Mutating a helical minibinder against a PAS domain protein

A glutamate stands out at this binding site, presenting a negative charge from one of the target's helices beside a patch of valine, leucine and phenylalanine side chains. The target is a PAS domain S-box-containing protein from Gammaproteobacteria, and the sequence used may be just one domain of it.

Target sequence: MSVSVVSAEVAIMSQLSLELFKQSIEKSLDIVLIMEANFEDVGGSTIVYVNQAFCDTFGFSKDEMIGKTPRMLQGEQTDKMTRMEIRVSLKQKKPLTSTILNYTKSGNPLWLDINIVPLEDDSGQVTHFFATERVISENL

The starting design is a 92-residue minibinder that meets the target with its second and third helices.

Starting sequence: MAKRLTPEEKRQLLRKVARWKRRMARYGRRGDKRRVLAVFSEALQDLGETLERVDDPESQDFLRGLALKAFVALRQALYEARQERRRRARRR

A model of the two together, with the target as the first chain:
Amino acid sequence: MSVSVVSAEVAIMSQLSLELFKQSIEKSLDIVLIMEANFEDVGGSTIVYVNQAFCDTFGFSKDEMIGKTPRMLQGEQTDKMTRMEIRVSLKQKKPLTSTILNYTKSGNPLWLDINIVPLEDDSGQVTHFFATERVISENL
Amino acid sequence: MAKRLTPEEKRQLLRKVARWKRRMARYGRRGDKRRVLAVFSEALQDLGETLERVDDPESQDFLRGLALKAFVALRQALYEARQERRRRARRR
């Protein structure tokens, strides 16, 4: 599974525009994840794609992340209310923004501004979530 | 020859993206999915043509970041368009 999952609604775009979009996902300096929507519990959605900025920032390889859930990036200090609010928004199929604490593979804390939007298939069903993330500085 | 974006050109592109995002949001609030998609296509065409004219890595990263921002705005506008169409259907 790849970035091709987002191309269904852009099928009317020129080939140039489609190539720009695919490169923008993979080569973005912003972190990008794509998740397959799972509206049963278990942390919701399974990661099917991460870009290079994700891998550089978190220290995981793409292969290590495929099939996992974003919960593996959270820890005991991650705010429970924030996790609940995110889960509710995803279950409601709503776009959301939030600030959440995650951890690298090495265990280093990362505060992230996240933006998650639903992706629909041709029938209008939400099948995936598209997340962009930016590491923010804490005043420590 | 290698070409890079000047600070003025970057500012102009940021203003263009802001305008594209506002147009998509406006059509989204009206339930007009077709026009939302048309604005997005216009934005990616413009950014893609600009990308062909530069070969500086920083300038290319800047343009790709703008395209990603436009895509996120597209999805937000499409969500609003769907909500507006649902509201209209419930009133009938």
């Amino acid at each position: 599974m790849s970035v091709s999952v987002v191309s269904a609604e852009v099928a009317i775009m020129s080939q140039l525009s489609l190539e720009l979009f695919k490169q923008s996902i993979e080569k973005s300096l912003d972190i990008v994840l794509i998740m397959e929507a799972n509206f049963e519990d278990v942390g919701g959605s399974t990661i099917v794609y991460v870009n290079q900025a994700f891998c550089d920032t978190f220290g995981f390889s793409k292969d290590e992340m495929i099939g996992k859930t974003p919960r593996m990036l959270q820890g005991e200090q991650t705010d429970k209310m924030t996790r609940m609010e995110i889960r509710v928004s995803l279950k409601q199929k709503k776009p959301l923004t939030s600030t959440i604490l995650n951890y690298t593979k090495s265990g280093n804390p990362l505060w992230l501004d996240i933006n998650i939007v639903p992706l629909e298939d041709d029938s209008g069903q939400v099948t995936h979530f598209f997340a962009t993330e930016r590491v923010i500085s804490e005043n420590l | 020859m290698a070409k890079r974006l000047t600070p003025e050109e970057k500012r102009q592109l940021l203003r263009k993206v802001a305008r594209w995002k506002r147009r998509m949001a406006r059509y989204g609030r009206r339930g007009d999915k077709r026009r939302v998609l048309a604005v997005f296509s216009e934005a990616l065409q413009d950014l893609g043509e600009t990308l062909e004219r530069v070969d500086d890595p920083e300038s290319q990263d800047f343009l790709r970041g703008l395209a990603l921002k436009a895509f996120v705005a597209l999805r937000q506008a499409l969500y609003e368009a769907r909500q507006e169409r649902r509201r209209r259907a419930r009133r009938r």

All structures and binding outcomes here are computed rather than measured. Each trial mutates the incumbent, meaning the best design so far, and is compared with it. Mutations are always in the binder and are carried forward only if predicted binding improves.

Trial 1 changes glutamine 76 to isoleucine on the third helix, where the glutamine only grazes the target's Pro95, Asn115 and Val117. Predicted affinity is higher, and this design becomes the incumbent. Ile76 rests against target Pro95, whose nonpolar ring probably suits a hydrocarbon better than an amide. Elsewhere, binder Gln45 gains a backbone hydrogen bond to target Ser17, while binder Arg64 loses one to target Ser24.

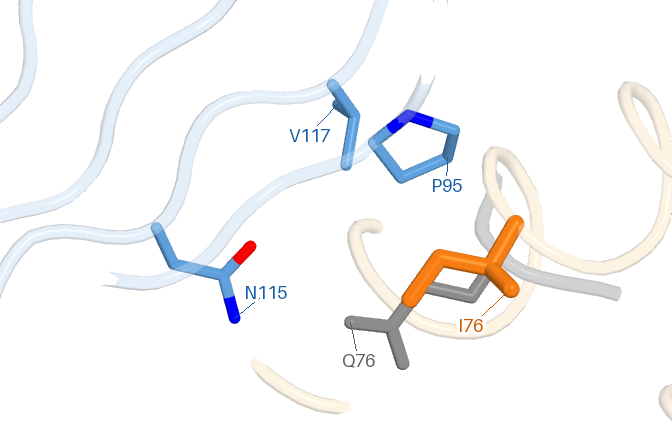
Glutamine 76 (gray) to isoleucine (orange), with target Pro95, Asn115 and Val117 in blue. Throughout, dashed lines are the polar contacts of just the one model drawn; the text follows the consensus of the predictions, so the two can differ.

Trial 2 changes the neighboring arginine 75 to valine. The arginine forms a salt bridge with target Glu9 and lies against the target's Val117 and Leu119. Predicted binding is greatly reduced, and the binder can no longer be placed reliably. Arginine offers a long nonpolar stem and a charged tip, and a short, neutral valine probably replaces neither.

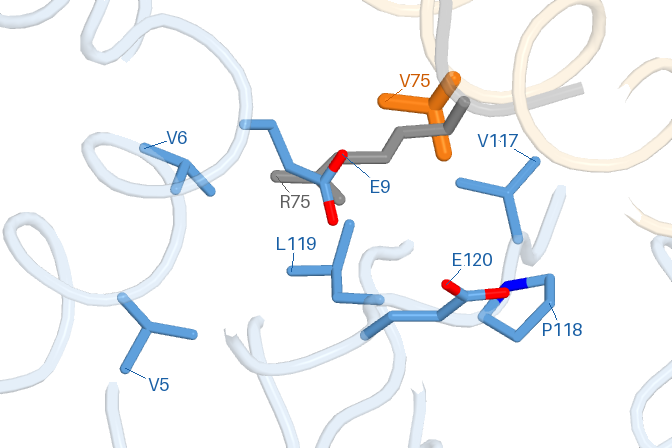
Arginine 75 to valine, with target Glu9, Val117 and Leu119.

Trial 3 changes tyrosine 79 to arginine, a turn farther along the third helix, where the tyrosine leans on the target's Lys94 and Pro95. Predicted affinity is much lower. No dependable complex emerges, but an aromatic ring plausibly fits this loop better than a flexible, positive side chain placed near a lysine.

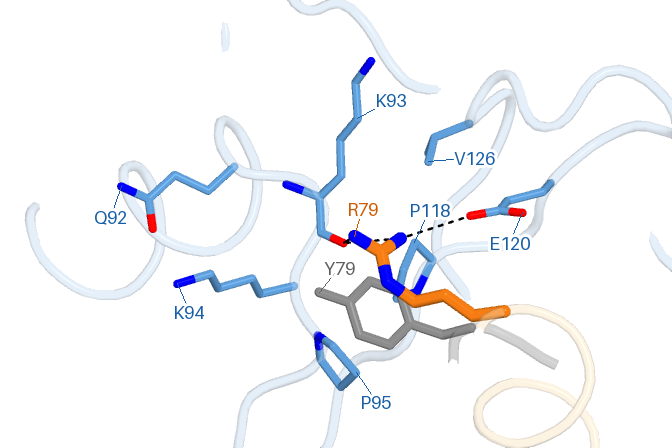
Tyrosine 79 to arginine, near target Lys93, Lys94, Pro95 and Glu120.

Trial 4 changes arginine 64 to leucine, earlier in the same helix. The arginine hydrogen bonds to target Gln23 and contacts target Ser24 and Lys27, close to the lysine's like charge. Predicted binding falls sharply, leaving the binder's position uncertain. Any relief from charge repulsion seems to be outweighed by the loss of reach and hydrogen bonding.

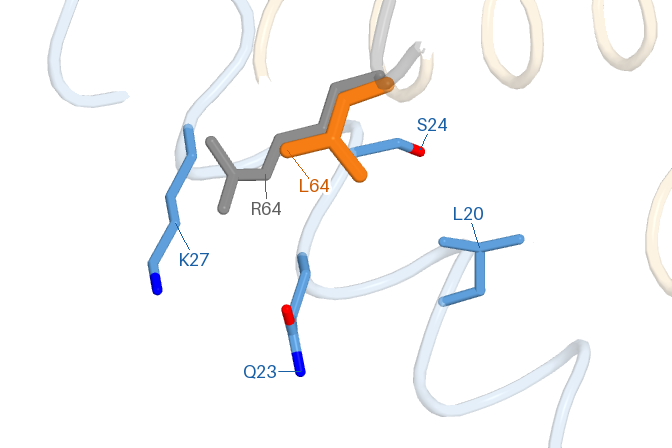
Arginine 64 to leucine, with target Gln23, Ser24 and Lys27.

Trial 5 combines aspartate 61 to glutamine with tyrosine 79 to arginine, both on the third helix. The aspartate touches target Leu29, and the tyrosine touches target Lys94 and Pro95. Predicted affinity is far lower, with no trustworthy arrangement to inspect. Arg79 alone has a similar effect, so Gln61 evidently does not compensate for it.

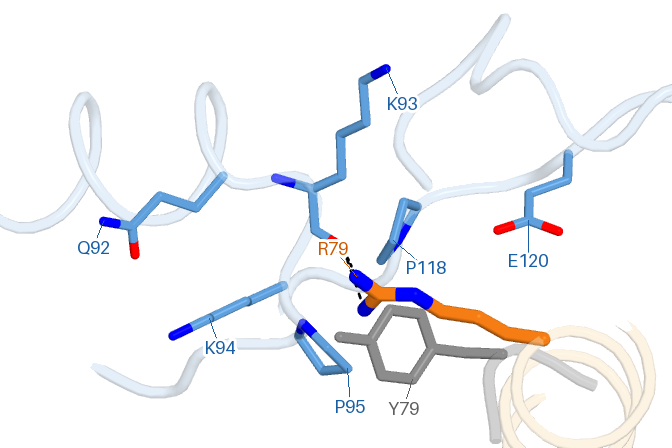
Tyrosine 79 to arginine, with target Lys94, Pro95 and Glu120.

Trial 6 tests aspartate 61 to glutamine by itself, at the contact with the target's loop residue Leu29. Predicted binding is reduced. Gln61 keeps that contact and even adds a hydrogen bond to the backbone of target Lys27, so the contacts do not explain the result. An extra hydrogen bond does not guarantee a better prediction.

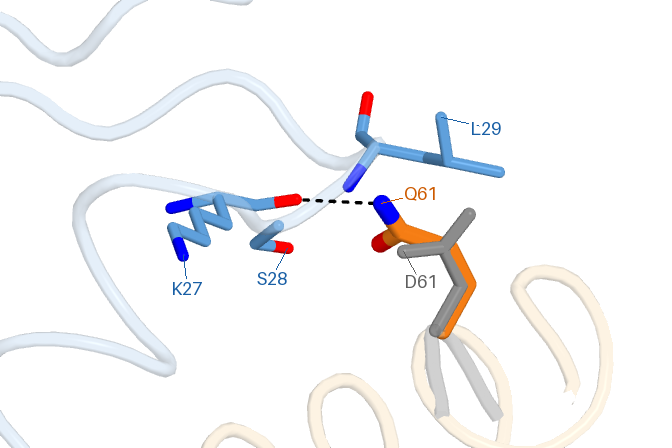
Aspartate 61 to glutamine, beside target Lys27, Ser28 and Leu29.

Trial 7 changes phenylalanine 40 to leucine and glutamate 52 to glutamine on the second helix. In the incumbent, the phenylalanine brushes target Phe21 and the glutamate lies against target Leu16. The pair gives much lower predicted affinity. Gln52 keeps its partner, Leu40 has no consistent one, and binder Leu68 loses touch with target Val32. The larger ring may help support the binder's helices, although the lost charge could also matter.

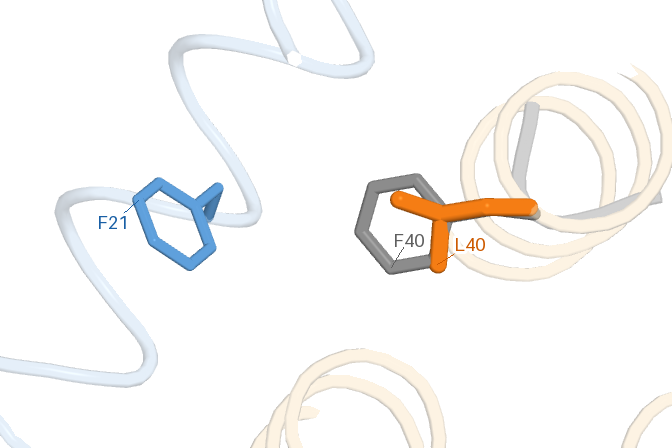
Phenylalanine 40 to leucine, with target Phe21.

Trial 8 pairs serine 41 to aspartate with tyrosine 79 to arginine. The serine, on the second helix, hardly reaches target Ile12 and Ser17, while the tyrosine rests on target Lys94 and Pro95. Predicted affinity is lower. Asp41 touches target Met13 and hydrogen bonds to the target's Ser17 and Ser14 backbone. Arg79 bonds to the backbone of target Lys93 and forms a salt bridge with target Glu120. However, the binder's Gln45 and Arg64 lose hydrogen bonds, and its Glu52 leaves target Leu16. The setback is smaller than with Arg79 alone, suggesting that Asp41 partly compensates.

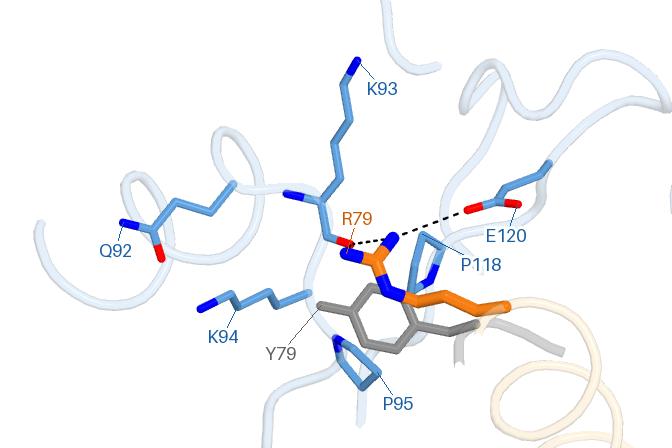
Tyrosine 79 to arginine, alongside target Lys93, Lys94, Pro95 and Glu120.

Trial 9 changes arginine 75 to isoleucine, replacing the partner of target Glu9, Val117 and Leu119. Predicted binding is strongly reduced, and the model settles on no clear placement. Isoleucine offers more nonpolar surface than valine yet fares similarly, which points to a need for arginine's charge, length or both.

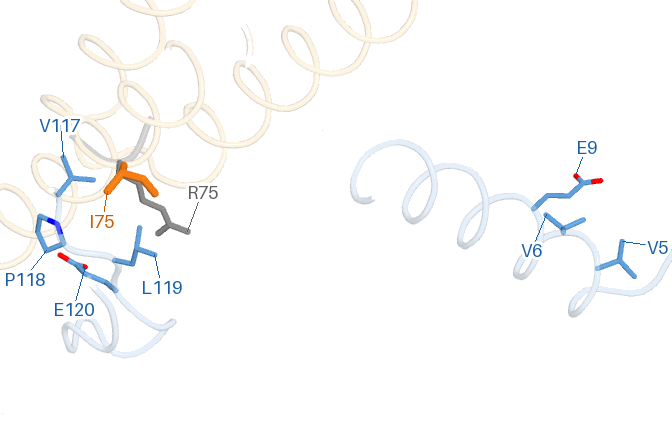
Arginine 75 to isoleucine, near target Glu9, Val117 and Leu119.

Trial 10 changes arginine 64 to isoleucine and leucine 74 to threonine, both on the third helix. The arginine spans target Gln23, Ser24 and Lys27, and the leucine touches target Glu9. Predicted affinity is lower. Ile64 contacts target Ser24 and Ser28 but cannot hydrogen bond to Gln23, and Thr74 makes no lasting contact. Binder Arg82 also trades packing against target Glu120 for a hydrogen bond to the target's Lys93 backbone. Shortening either mutated side chain could account for the loss.

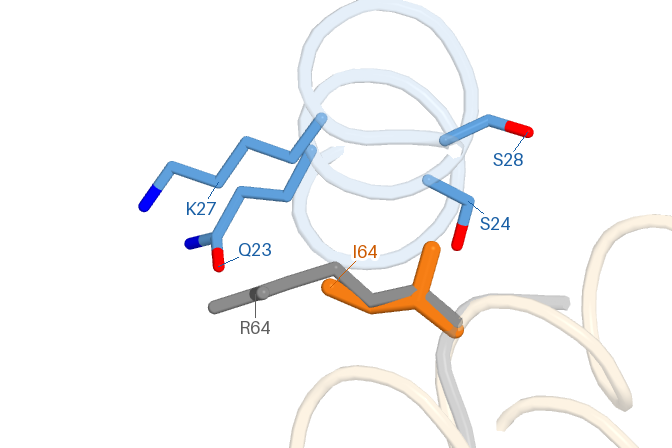
Arginine 64 to isoleucine, with target Gln23, Ser24, Lys27 and Ser28.

Trial 11 changes glutamine 45 to arginine on the second helix, where the glutamine makes a backbone hydrogen bond with target Ser17. The mutation reduces predicted binding. Arg45 only skims that serine, so the longer, charged side chain appears to give up a useful bond without finding a substitute.

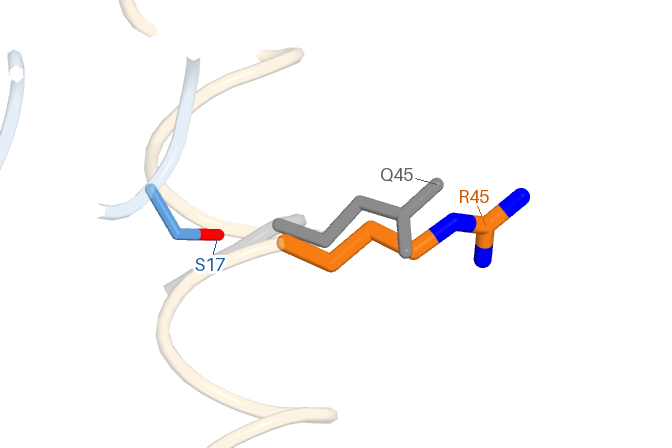
Glutamine 45 to arginine, beside target Ser17.

Trial 12 changes leucine 68 to serine. From the third helix, the leucine presses against Val32, Phe130 and Thr132 on the target's strands. Predicted affinity is much lower, and the modelled complex becomes unreliable. A small, polar serine probably leaves this largely hydrophobic surface poorly covered.

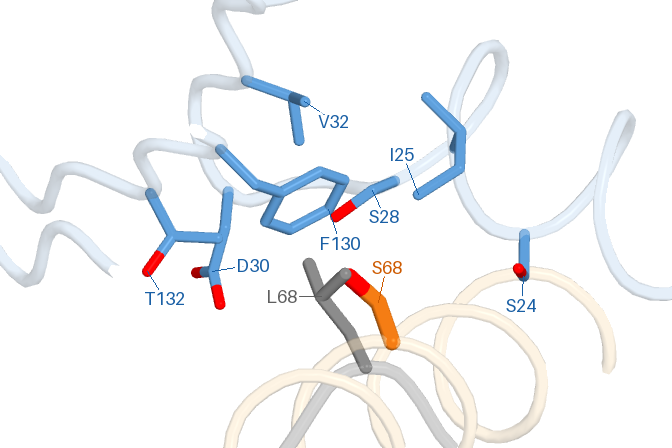
Leucine 68 to serine, with target Val32, Phe130 and Thr132.

Trial 13 changes phenylalanine 71 to leucine, one turn along, where the ring sits among the target's Val6, Phe21, Leu119 and Phe130. Predicted binding is greatly reduced, with no well-defined docking. Leucine is also hydrophobic, so this pocket seems to need the size or flat shape of an aromatic ring as well.

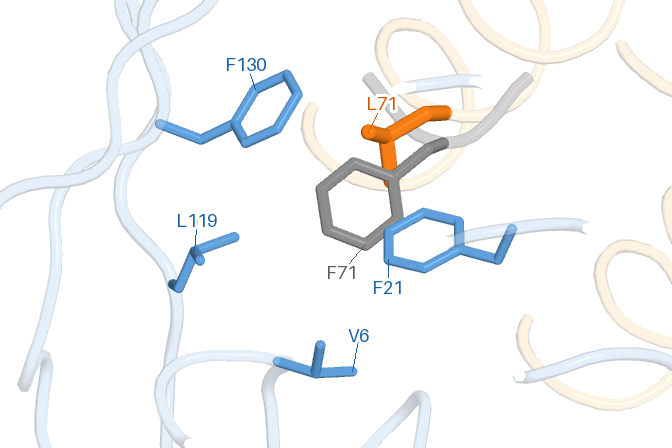
Phenylalanine 71 to leucine, among target Val6, Phe21, Leu119 and Phe130.

Trial 14 changes isoleucine 76 to glycine at the contact with target Pro95. Predicted affinity drops steeply, and the structure is too uncertain to show new contacts. Glycine has no side chain to offer the proline and tends to destabilize helices, and either effect could contribute.

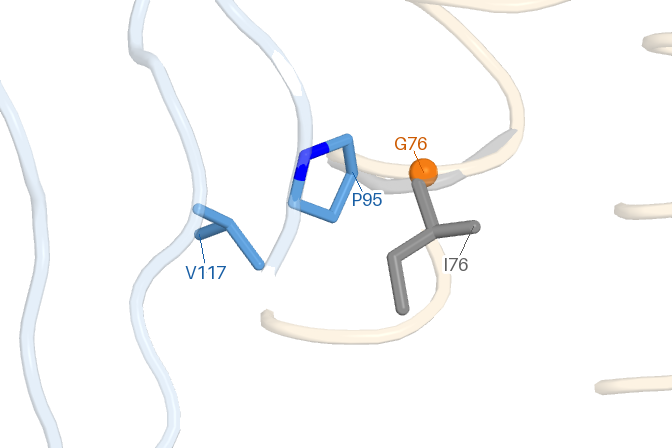
Isoleucine 76 to glycine, with target Pro95 and Val117.

Trial 15 changes arginine 64 to asparagine, opposite target Gln23, Ser24 and Lys27. The result is far lower predicted affinity and no convincing placement. Asparagine can form hydrogen bonds, but it is probably too short to cover this stretch of the target's helix. Polarity alone does not appear to be enough.

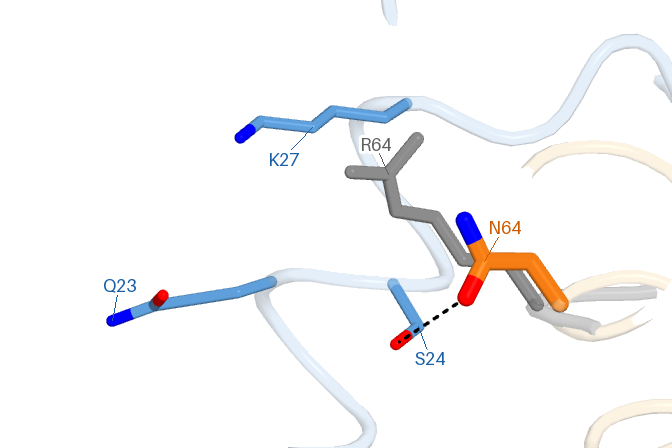
Arginine 64 to asparagine, near target Gln23, Ser24 and Lys27.

Trial 16 combines leucine 44 to glutamine with isoleucine 76 to glutamate. The leucine, on the second helix, nestles against target Met13, Ser17 and Phe21, while the isoleucine meets target Pro95. Predicted binding is sharply reduced. Glu76 still touches the proline, but Gln44 makes only glancing contact with target Ser17, Leu20 and Phe21, and the binder's Gln45 and Arg64 lose their hydrogen bonds. Both mutations put polar groups against nonpolar surfaces, so either may be responsible.

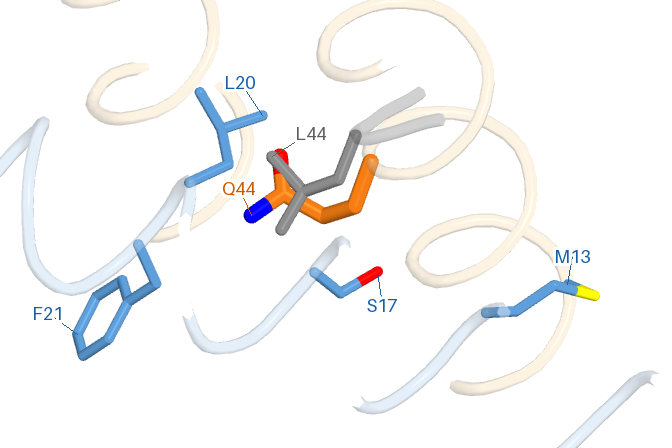
Leucine 44 to glutamine, with target Met13, Ser17, Leu20 and Phe21.

Trial 17 changes leucine 47 to serine on the second helix, where the leucine just reaches target Leu20. Predicted affinity is lower. Ser47 has no stable target partner, and the binder's Gln45, Asp61 and Leu68 lose interactions with target Ser17, Leu29 and Val32, respectively. Such scattered losses suggest that Leu47 helps hold the two helices in position.

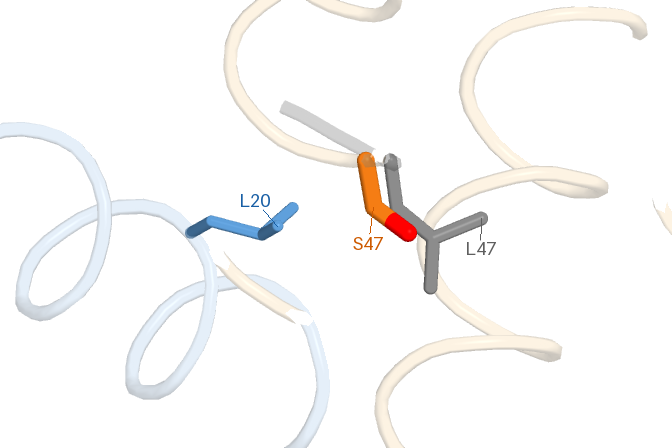
Leucine 47 to serine, beside target Leu20.

Trial 18 changes aspartate 32 to asparagine and aspartate 61 to alanine. The former lies in a binder loop without regular target contact, and the latter touches target Leu29. Together they reduce predicted binding. Asn32 stays unengaged and Ala61 still meets Leu29, but binder Arg64 loses packing against target Gln23, as does binder Ala67 against target Leu20. Removing negative charges from a very positive binder might shift its helices, though the two effects cannot be separated.

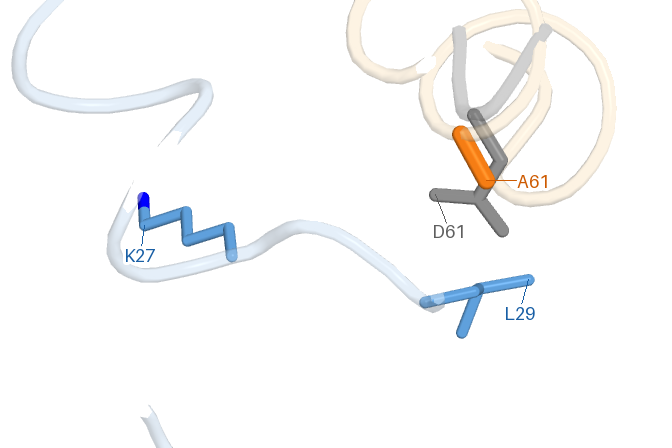
Aspartate 61 to alanine, with target Lys27 and Leu29.

Trial 19 changes lysine 33 to arginine and arginine 64 to tyrosine. The lysine, on the second helix, has no persistent target contact, while Arg64 hydrogen bonds to target Gln23 and lies along target Ser24 and Lys27. Predicted binding is greatly improved, and both mutations enter the incumbent. Tyr64 keeps those interactions and adds target Ser28, Arg33 grazes target Ala8, and binder Asp61 gains a hydrogen bond to the backbone of target Leu29. Tyrosine plausibly removes the repulsion with Lys27 while retaining both reach and a polar tip, a combination that leucine, isoleucine and asparagine lack. Neither mutation is tested alone, however, so the credit belongs to the pair.

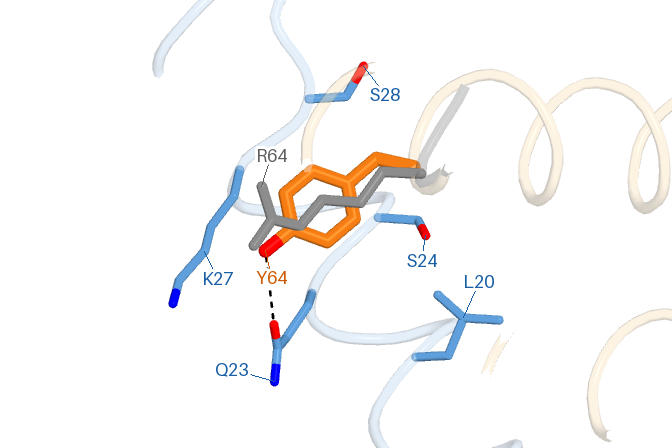
Arginine 64 to tyrosine, with target Gln23, Ser24, Lys27 and Ser28.

This incumbent is the best design overall, with much higher predicted affinity than the start. It carries lysine 33 to arginine, arginine 64 to tyrosine and glutamine 76 to isoleucine, and its interface is modelled with confidence.

Final sequence: MAKRLTPEEKRQLLRKVARWKRRMARYGRRGDRRRVLAVFSEALQDLGETLERVDDPESQDFLYGLALKAFVALRIALYEARQERRRRARRR

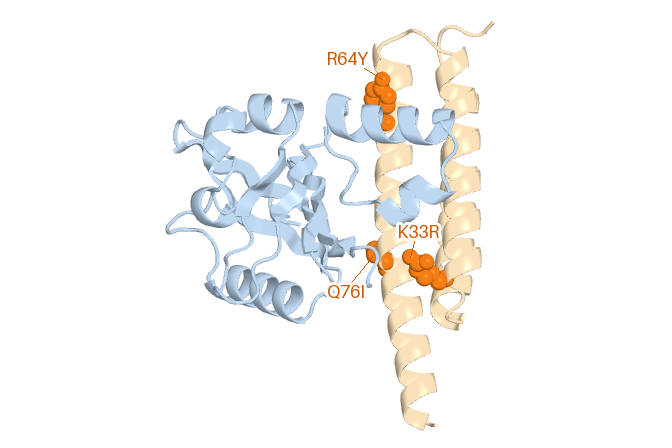
The whole final complex, with the target in pale blue, the binder in pale orange and the side chains that differ from the start as orange spheres.

Against this target, the predictions favor a hydrophobic center carried mainly by the binder's third helix. That means an aromatic Phe71 in the pocket around target Phe21 and Phe130, with a nonpolar Leu68 beside it. The long, positive Arg75 pairs with target Glu9, while the nonpolar Ile76 and aromatic Tyr79 cover target Pro95. At binder position 64, the predictions favor a large side chain able to hydrogen bond to target Gln23, with neutral tyrosine faring best in the company of binder Arg33.

Around that center, the predictions favor keeping the binder's Asp61 and Gln45, its supporting Leu47, and probably its Phe40, Leu44 and Leu74, which are changed only in pairs. They weigh against shrinking the central side chains, placing polar groups on hydrophobic patches, putting glycine at position 76, and gaining new polar contacts at the cost of those already in place.